# Reading a mixed polar and greasy patch: a helical binder against an Actinomycetes monooxygenase

The target is an antibiotic biosynthesis monooxygenase from Actinomycetes, or possibly one domain of it. The site is chemically awkward. Greasy side chains lie close to acids, a base and histidines, and part of the backbone is open to hydrogen bonding. A binder has to cover the nonpolar surface without leaving the charged groups unanswered.

The target sequence: MKTLFAEFTALPGHEERVSFLIQGLADKVRQEPGNVVFQPFTREDHPRRWFVFEQYADEAAFEAHINADYGAEFNAELAQHIVEEGSELTWLVEPSSPSPA

The starting binder, a 77-residue minibinder: QSPDDADWEDVEELKEELEALFKRFKKMMEKGGSPKAIQKVLRMMREILKELKENGGADAEELEEMIKEAEEAIKKQ

The predicted pose of the binder on its target:
């Protein structure tokens, strides 16, 4: 299981465009056989700050996601509406599981 | 135009965002980014500066001079 957050900040006045781009991407990513979760959020206290929670079955699934043509199109367009050069990724690991009874 | 707690927090966020854009601009100037891409980053900086001024940012004048210098640097390329 590969788990991550993607983060970026919409420019002031670009909120609707960024939302539109993310919704379109989400529809396509969720159709990927290896995608487990793709859930966008914004901060309640900073609605221009996006967090996208993502999970993929394995490294091969994530690599397939990265190589998708619609991902490249999304990234090129997103970069015109956000503060960062592109999405900033943070990799996550599940905490230790308790021992079985 | 008196600041309140919410406007103060927005000002700090906007200043951080403008500084991040300025770092992007400097990197593009050093690595020979396309003039159109650099102009888009400058437009983004102007959009943030406008929001800073509307929220009462104390440093807006200094930041505006920084952007003017960046715009002039592009015209000399």
């Amino acid at each position: 299981m590969k788990t991550l957050f993607a983060e970026f900040t919409a420019l002031p006045g670009h909120e609707e465009r960024v939302s539109f781009l993310i919704q379109g991407l989400a529809d396509k990513v969720r159709q990927e056989p290896g995608n487990v979760v793709f859930q966008p959020f914004t901060r309640e206290d900073h609605p221009r700050r996006w967090f996208v929670f993502e999970q993929y079955a394995d490294e091969a699934a994530f690599e397939a996601h990265i190589n998708a043509d619609y991902g490249a199109e999304f990234n090129a367009e997103l970069a015109q509406h956000i503060v960062e050069e592109g999405s900033e990724l943070t990799w996550l690991v599940e905490p230790s599981s308790p021992s079985p009874a | 135009q008196s600041p309140d707690d919410a406007d103060w927090e927005d000002v700090e966020e906007l200043k951080e965002e403008l500084e991040a854009l300025f770092k992007r601009f400097k990197k593009m100037m050093e690595k020979g980014g396309s003039p159109k891409a650099i102009q888009k980053v400058l437009r983004m900086m102007r959009e943030i500066l406008k929001e800073l001024k509307e929220n009462g940012g104390a440093d807006a004048e200094e930041l505006e001079e920084m952007i003017k210098e960046a715009e002039e640097a592009i015209k000399k390329q």

On the target, L11, P12 and V83 supply nonpolar surface. R48 is basic, while D45, E84 and E85 are acidic. H14, H46 and Q80 add polar character, and the backbone from I82 to E84 can accept or donate hydrogen bonds. The binder meets this site with helix 1 and helix 2.

No affinity was measured in the laboratory for any of these variants; the structures and the verdicts on binding alike are computed predictions. Each step below was compared with the parent sequence, meaning the best design up to that point.

## 1. R24L

R24 sat on helix 1 of the binder. Its side chain hydrogen-bonded to the target backbone at I82, V83 and E84, and it packed against E84 and E85. The replacement put leucine there.

So, the R24L variant versus the parent sequence: the variant was predicted to bind far more weakly, and R24 stayed. The model no longer settled on a trustworthy placement, so there were no new contacts to read. A likely reason is that leucine cannot hydrogen-bond through its side chain, nor answer the nearby acids.

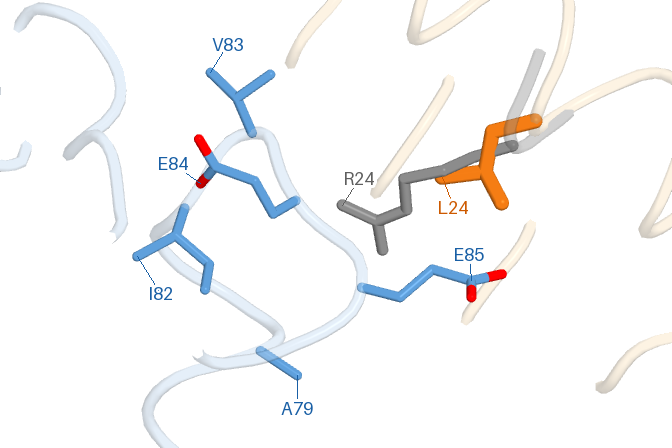
R24L on the binder, with the old side chain gray, the new one orange and target residues including V83, E84 and E85 blue, laid onto the earlier design's pose. These views use one predicted model apiece and draw its polar contacts as dashes; some don't hold up in repeat predictions, and the text doesn't count them.

## 2. K27Y + M44L + E47K

K27, on helix 1, paired its positive charge with E85 of the target. On helix 2, M44 packed on L11 and Q80, and E47 hydrogen-bonded to H14. All three were replaced together.

Once K27Y + M44L + E47K was made, the binder was expected to grip the target much more loosely than the parent sequence did, so the parent was kept. Again the model gave no reliable arrangement at the interface. Tyrosine carries no charge to offer E85, which may have contributed, but the step cannot separate the three replacements.

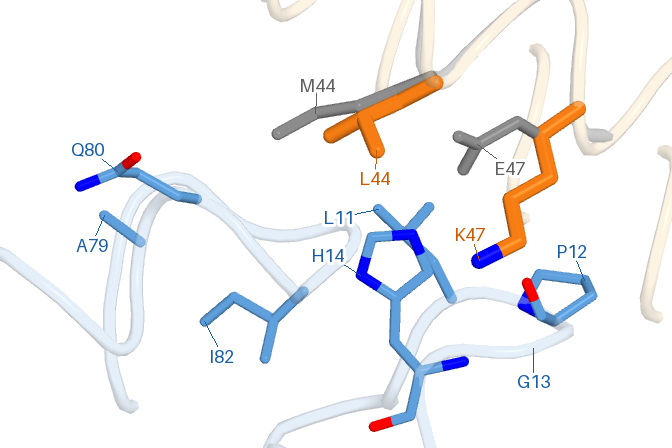
E47K and M44L on the binder, near target residues L11, P12, H14 and Q80, laid onto the earlier design's pose.

## 3. E47P

This step returned to position 47 alone, where E47 of the parent still hydrogen-bonded to H14. Proline took its place in the middle of helix 2, usually an uncomfortable position for that residue.

For the E47P variant, the predicted binding affinity held roughly steady, and the parent sequence was retained. P47 packed on the target's P12 in place of the bond to H14, while the binder's E13 lost its packing on H46. Perhaps the new nonpolar contact offset what was lost.

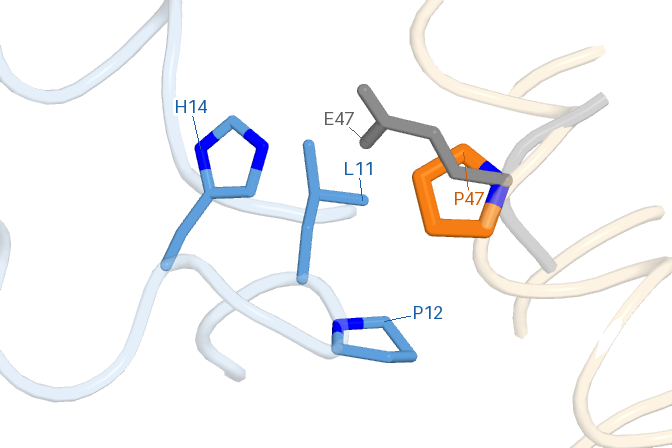
E47P on the binder, near target residues L11, P12 and H14.

## 4. E13H + E47I

E13, on helix 1, packed on the target's H46. E47 held its hydrogen bond to H14. Histidine replaced the first and isoleucine the second.

Summary line for E13H + E47I and predicted binding to the target: the direction was upward, by a clear margin, and both replacements entered the parent sequence. H13 still packed on H46, and I47 now packed on P12. Elsewhere, R24 lost its hydrogen bond to the I82 backbone and K27 its salt bridge with E85. Isoleucine suits a nonpolar neighbor such as P12, which may be part of the gain, though the share of each replacement is unknown.

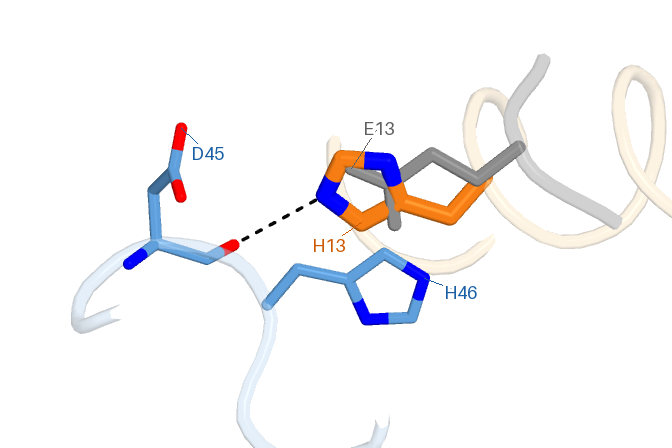
E13H on the binder, near target residues D45 and H46.

## 5. H13F + E17D + I48F

H13 packed on H46. One helical turn along, E17 made a salt bridge with R48, hydrogen-bonded to H46 and packed on T9 and V83. I48, on helix 2, packed on P12. The replacements were two phenylalanines and a shorter acid.

With H13F + E17D + I48F introduced, the predicted verdict for binding was severe impairment, and none of the three was kept. No dependable pose emerged. Phenylalanine is bulkier than either residue it replaced, so crowding is a plausible cause, but the combination hides which change mattered.

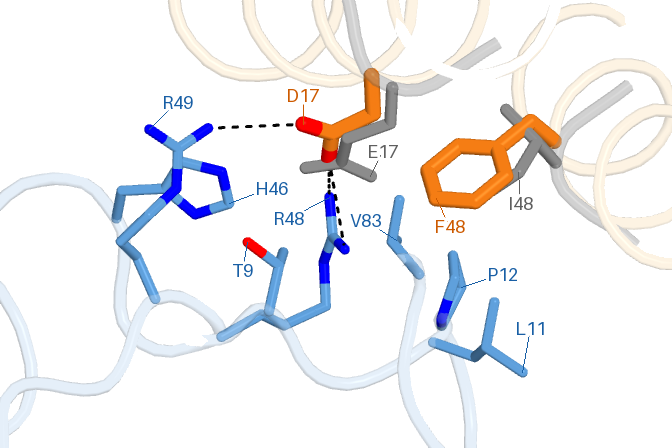
E17D and I48F on the binder, near target residues including P12, H46, R48 and V83.

## 6. E17W + L21Y + R24H

These replacements all fell on helix 1. E17 had the R48, H46, T9 and V83 contacts just described. L21 packed on V83, and R24 hydrogen-bonded to the backbone of V83 and E84 while packing on E85.

So, E17W + L21Y + R24H versus the parent sequence: the variant was modelled as a far weaker binder, and the parent stood. The interface could not be placed with confidence. Tryptophan has no negative charge for R48, one likely cost among several possible ones.

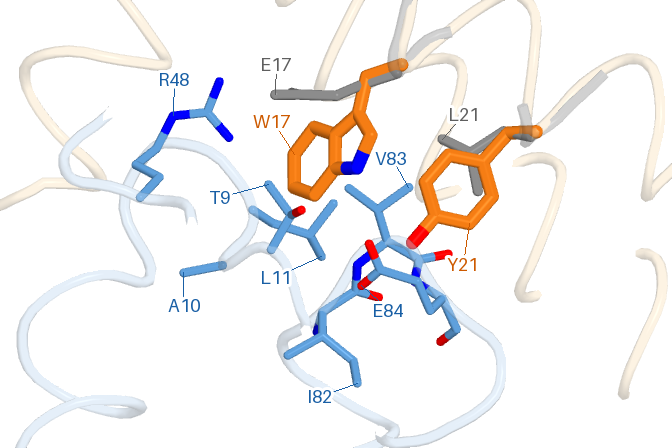
E17W and L21Y on the binder, near target residues including T9, R48 and V83, laid onto the earlier design's pose.

## 7. E51Q

E51, on helix 2, packed on the target's P12. Glutamine is nearly the same size but has no charge.

Once E51Q was made, the binder was predicted to grip the target about as tightly as the parent sequence did, and E51 was retained. Q51 packed on P12 just as before. Since proline is uncharged, the lost charge probably had little to act on here.

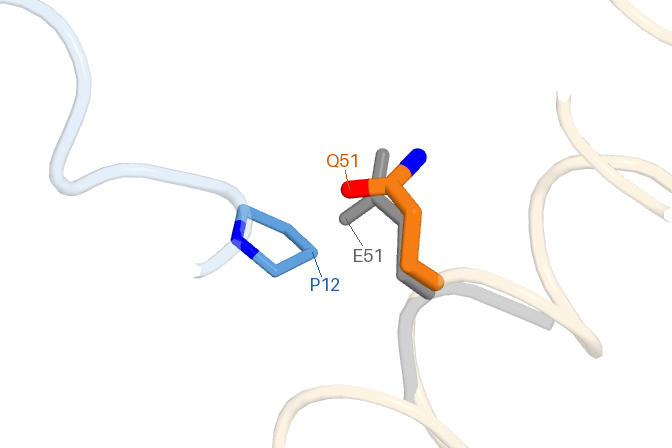
E51Q on the binder, near target residue P12.

## 8. M44K

M44, on helix 2, packed on L11, a contact that looks natural for a greasy side chain. The replacement was lysine, long and positively charged.

For the M44K variant, the predicted binding affinity improved plainly, and K44 joined the parent sequence. K44 still packed on L11 and also hydrogen-bonded to the target backbone at A79, I82 and E84, while R24 gave up its own bond to the E84 backbone. As a single replacement, this isolates the effect: lysine probably kept the nonpolar contact through its carbon chain while its polar end found partners.

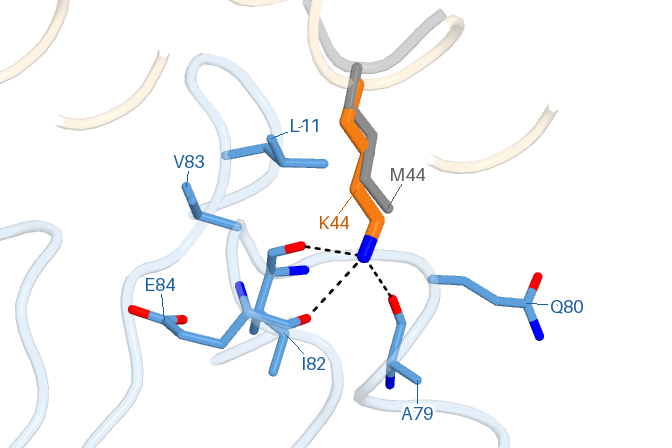
M44K on the binder, near target residues including L11, A79, I82 and E84.

## 9. L14H + E17D + R24K + K44T

L14 only grazed P12 and R48. E17 bonded to H46 and R48 and packed on V83. R24 hydrogen-bonded to the V83 backbone and packed on E84 and E85, and K44 had the contacts described in the previous step. All four were replaced.

Summary line for L14H + E17D + R24K + K44T and predicted binding: the direction was steeply downward, and the parent sequence was unchanged. The model found no convincing pose. Threonine is too short to stand in for lysine's reach, a reasonable suspicion, but not one this combined step can confirm.

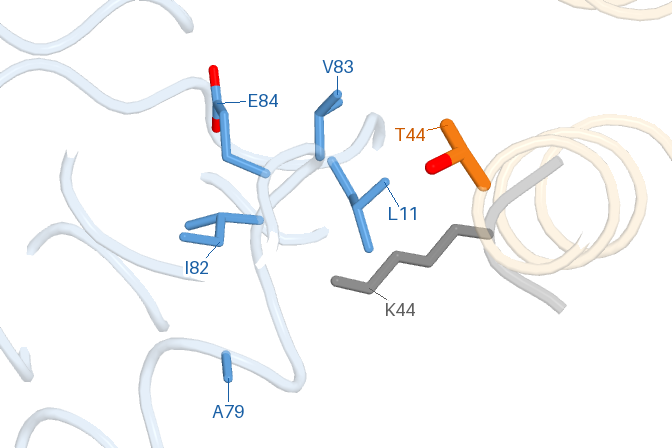
K44T on the binder, near target residues including L11, A79, I82 and E84.

## 10. D10E + E17D + R24Q + D59G

D10, on helix 1, and D59, in a loop, had no lasting contact with the target. E17 and R24 made the contacts listed in the previous step. The replacements lengthened one acid, shortened another, removed the charge at 24 and put glycine at 59.

If D10E + E17D + R24Q + D59G was introduced, the computed verdict for binding was a plain improvement, and all four were adopted. E10 formed a salt bridge with R48. D17 kept its own salt bridge with R48 and its packing on V83 but lost the bond to H46. Q24 held the V83 backbone and packed on E85, while K44 let go of the E84 backbone. G59 touched nothing. Extra negative charge beside R48 may have helped, though the credit cannot be divided.

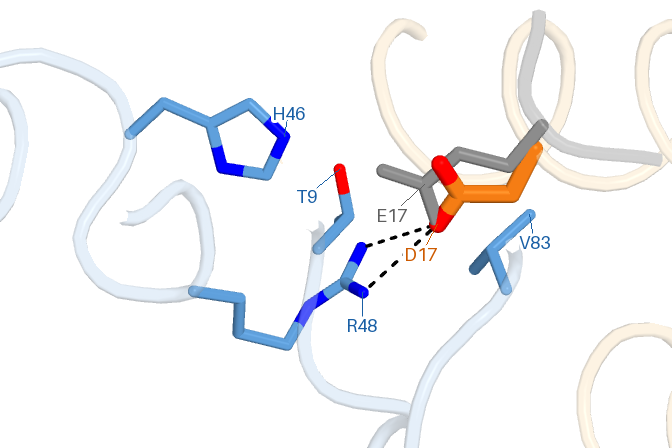
E17D on the binder, near target residues T9, H46, R48 and V83.

## 11. K27R + I48V + L63Y

K27 had no steady partner in this parent. I48 packed on L11 and P12, and L63, on helix 3, lay clear of the target.

So, K27R + I48V + L63Y versus the parent sequence: the variant was predicted to bind tighter, by a plain margin, and became the new parent. R27 formed a salt bridge with E85. V48 kept P12 but lost L11, and Y63 still made no contact. The restored pairing of opposite charges at E85 is the likeliest contributor, although the replacements were not tested apart.

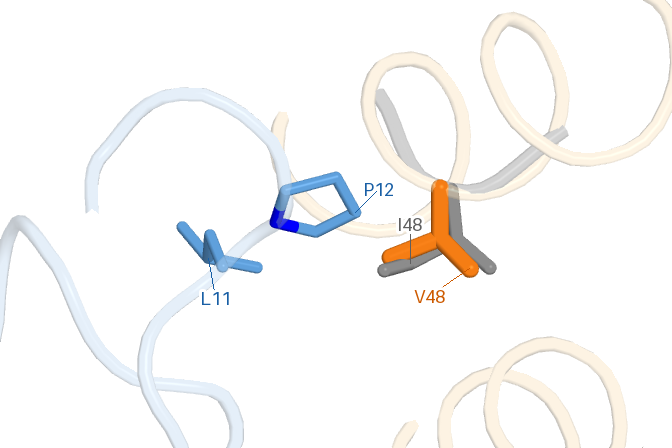
I48V on the binder, near target residues L11 and P12.

## 12. Q39N + G57A + K76A

None of these binder residues had a steady contact with the target: Q39 was on helix 2, G57 in a loop and K76 on helix 3.

For the Q39N + G57A + K76A variant, the predicted binding affinity held about steady, and the parent sequence was kept. The new residues made no contacts either, which fits the flat result.

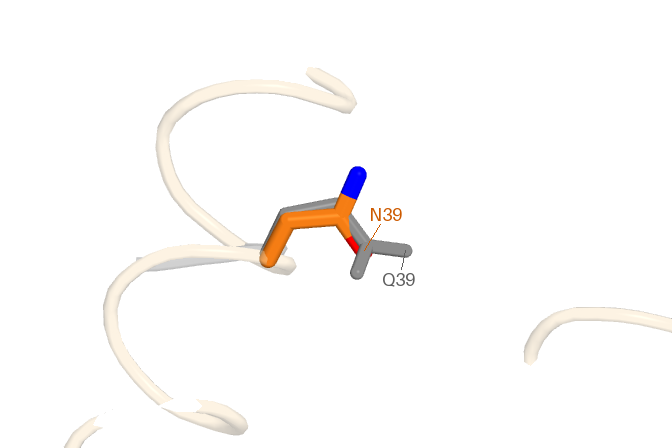
Q39N on the binder, with no target residue close enough to be drawn.

## 13. E9K + K40Q

E9, on helix 1, sat close to D45 of the target, two negative charges near each other. K40, on helix 2, made only marginal contact with A79 and Q80.

Once E9K + K40Q was made, the binder was expected to hold the target about as tightly as the parent sequence did, so neither replacement was taken up. K9 made only slight contact with D45, and Q40 stayed marginal to A79 and Q80. Removing the like charge might have been expected to help; the contacts do not show why it did not.

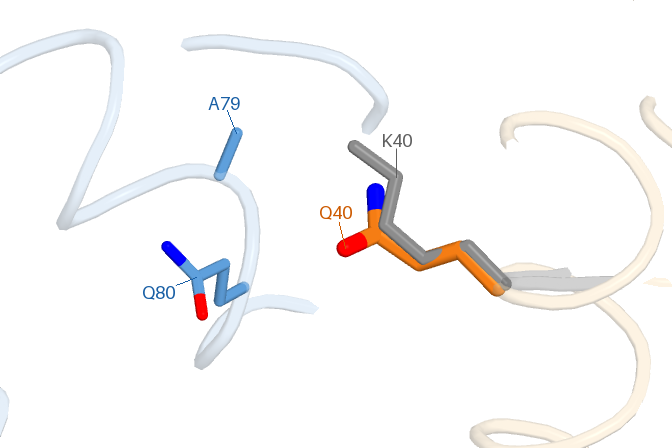
K40Q on the binder, near target residues A79 and Q80.

## 14. G33K

G33 lay in a binder loop, away from the target. Lysine there added length and a positive charge.

Summary line for G33K and predicted binding to the target: no clear direction, and G33 remained. K33 found no steady contact, so its charge probably had nothing nearby to work on.

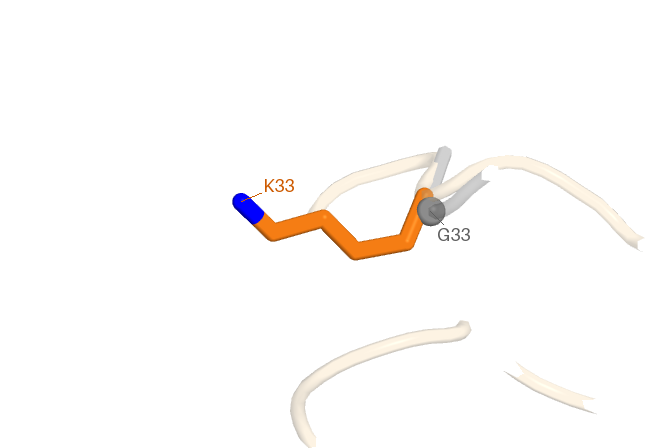
G33K on the binder, with no target residue close enough to be drawn.

## 15. E9I + L14A + R27K + K44H

E9 still faced D45, and L14 packed on P12. R27 held its salt bridge with E85. K44 packed on L11 and hydrogen-bonded to the backbone of A79 and I82.

With E9I + L14A + R27K + K44H introduced, the predicted verdict for binding was a plain impairment, and the parent sequence was kept. I9 made slight contact with D45, A14 lost P12 and only brushed R48, and K27 had no steady partner. H44 packed on L11 and Q80 but held only the I82 backbone, while K40 picked up a bond to the A79 backbone. The lost charge pairing and nonpolar contact may both have cost something, but the blame cannot be assigned.

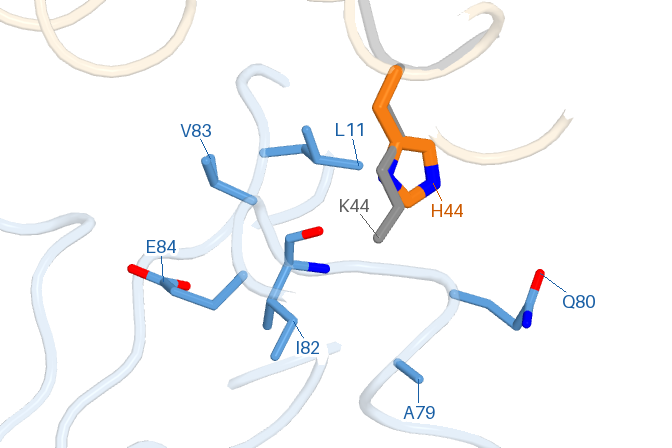
K44H on the binder, near target residues including L11, A79, Q80 and I82.

## 16. D17L

D17 made a salt bridge with R48 and packed on V83. Leucine replaced it, with no other change.

So, the D17L variant versus the parent sequence: the variant was predicted to bind more weakly, by a plain margin, and D17 stayed. L17 still packed on V83, but the salt bridge was gone. This clean comparison suggests that the negative charge facing R48 matters beyond the nonpolar contact.

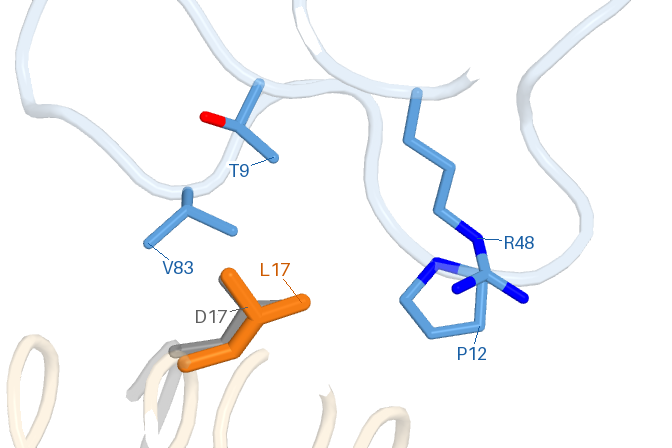
D17L on the binder, near target residues T9, P12, R48 and V83.

## What this target wants from a binder

The best design was the parent sequence established in step 11, predicted to bind far better than the starting design: QSPDDADWEEVEHLKEDLEALFKQFKRMMEKGGSPKAIQKVLRKMRIVLKELKENGGAGAEEYEEMIKEAEEAIKKQ

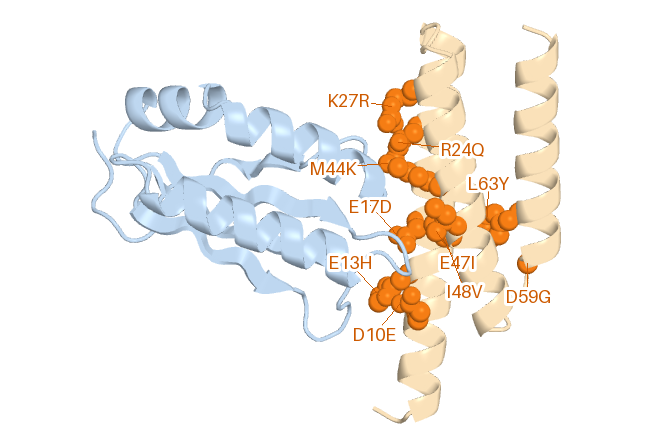
The whole final complex, with the target pale blue, the binder pale orange and the side chains that differ from the start shown as orange spheres.

The predictions favor an acid at position 17, facing R48. Leucine there cost binding on its own. Aspartate appeared in failed combinations as well as a successful one, so it is workable but not sufficient. Glutamate at 10 may reinforce this charge pairing.

Position 24 calls for a side chain that can hydrogen-bond to the V83 backbone. Arginine and glutamine both served, whereas leucine alone was heavily penalized. Position 44 favors lysine, which covers L11 and reaches the backbone nearby; threonine and histidine appeared only in weaker combinations. At 27, a positive charge suits E85, with arginine the better supported choice.

The nonpolar contacts need modest, fitting side chains: leucine at 14 and 21, isoleucine at 47 and valine or isoleucine at 48. Large aromatics at 13, 17, 21 or 48 came only with failed combinations, a reason for caution rather than proof. Histidine at 13 is compatible with H46. Position 51 tolerates glutamate or glutamine against P12.

Changes at 33, 39, 57 and 76, away from the target, were predicted to make little difference. The predictions favor spending effort on the contact positions of helices 1 and 2, keeping charges paired and polar reach intact while the greasy patch stays covered.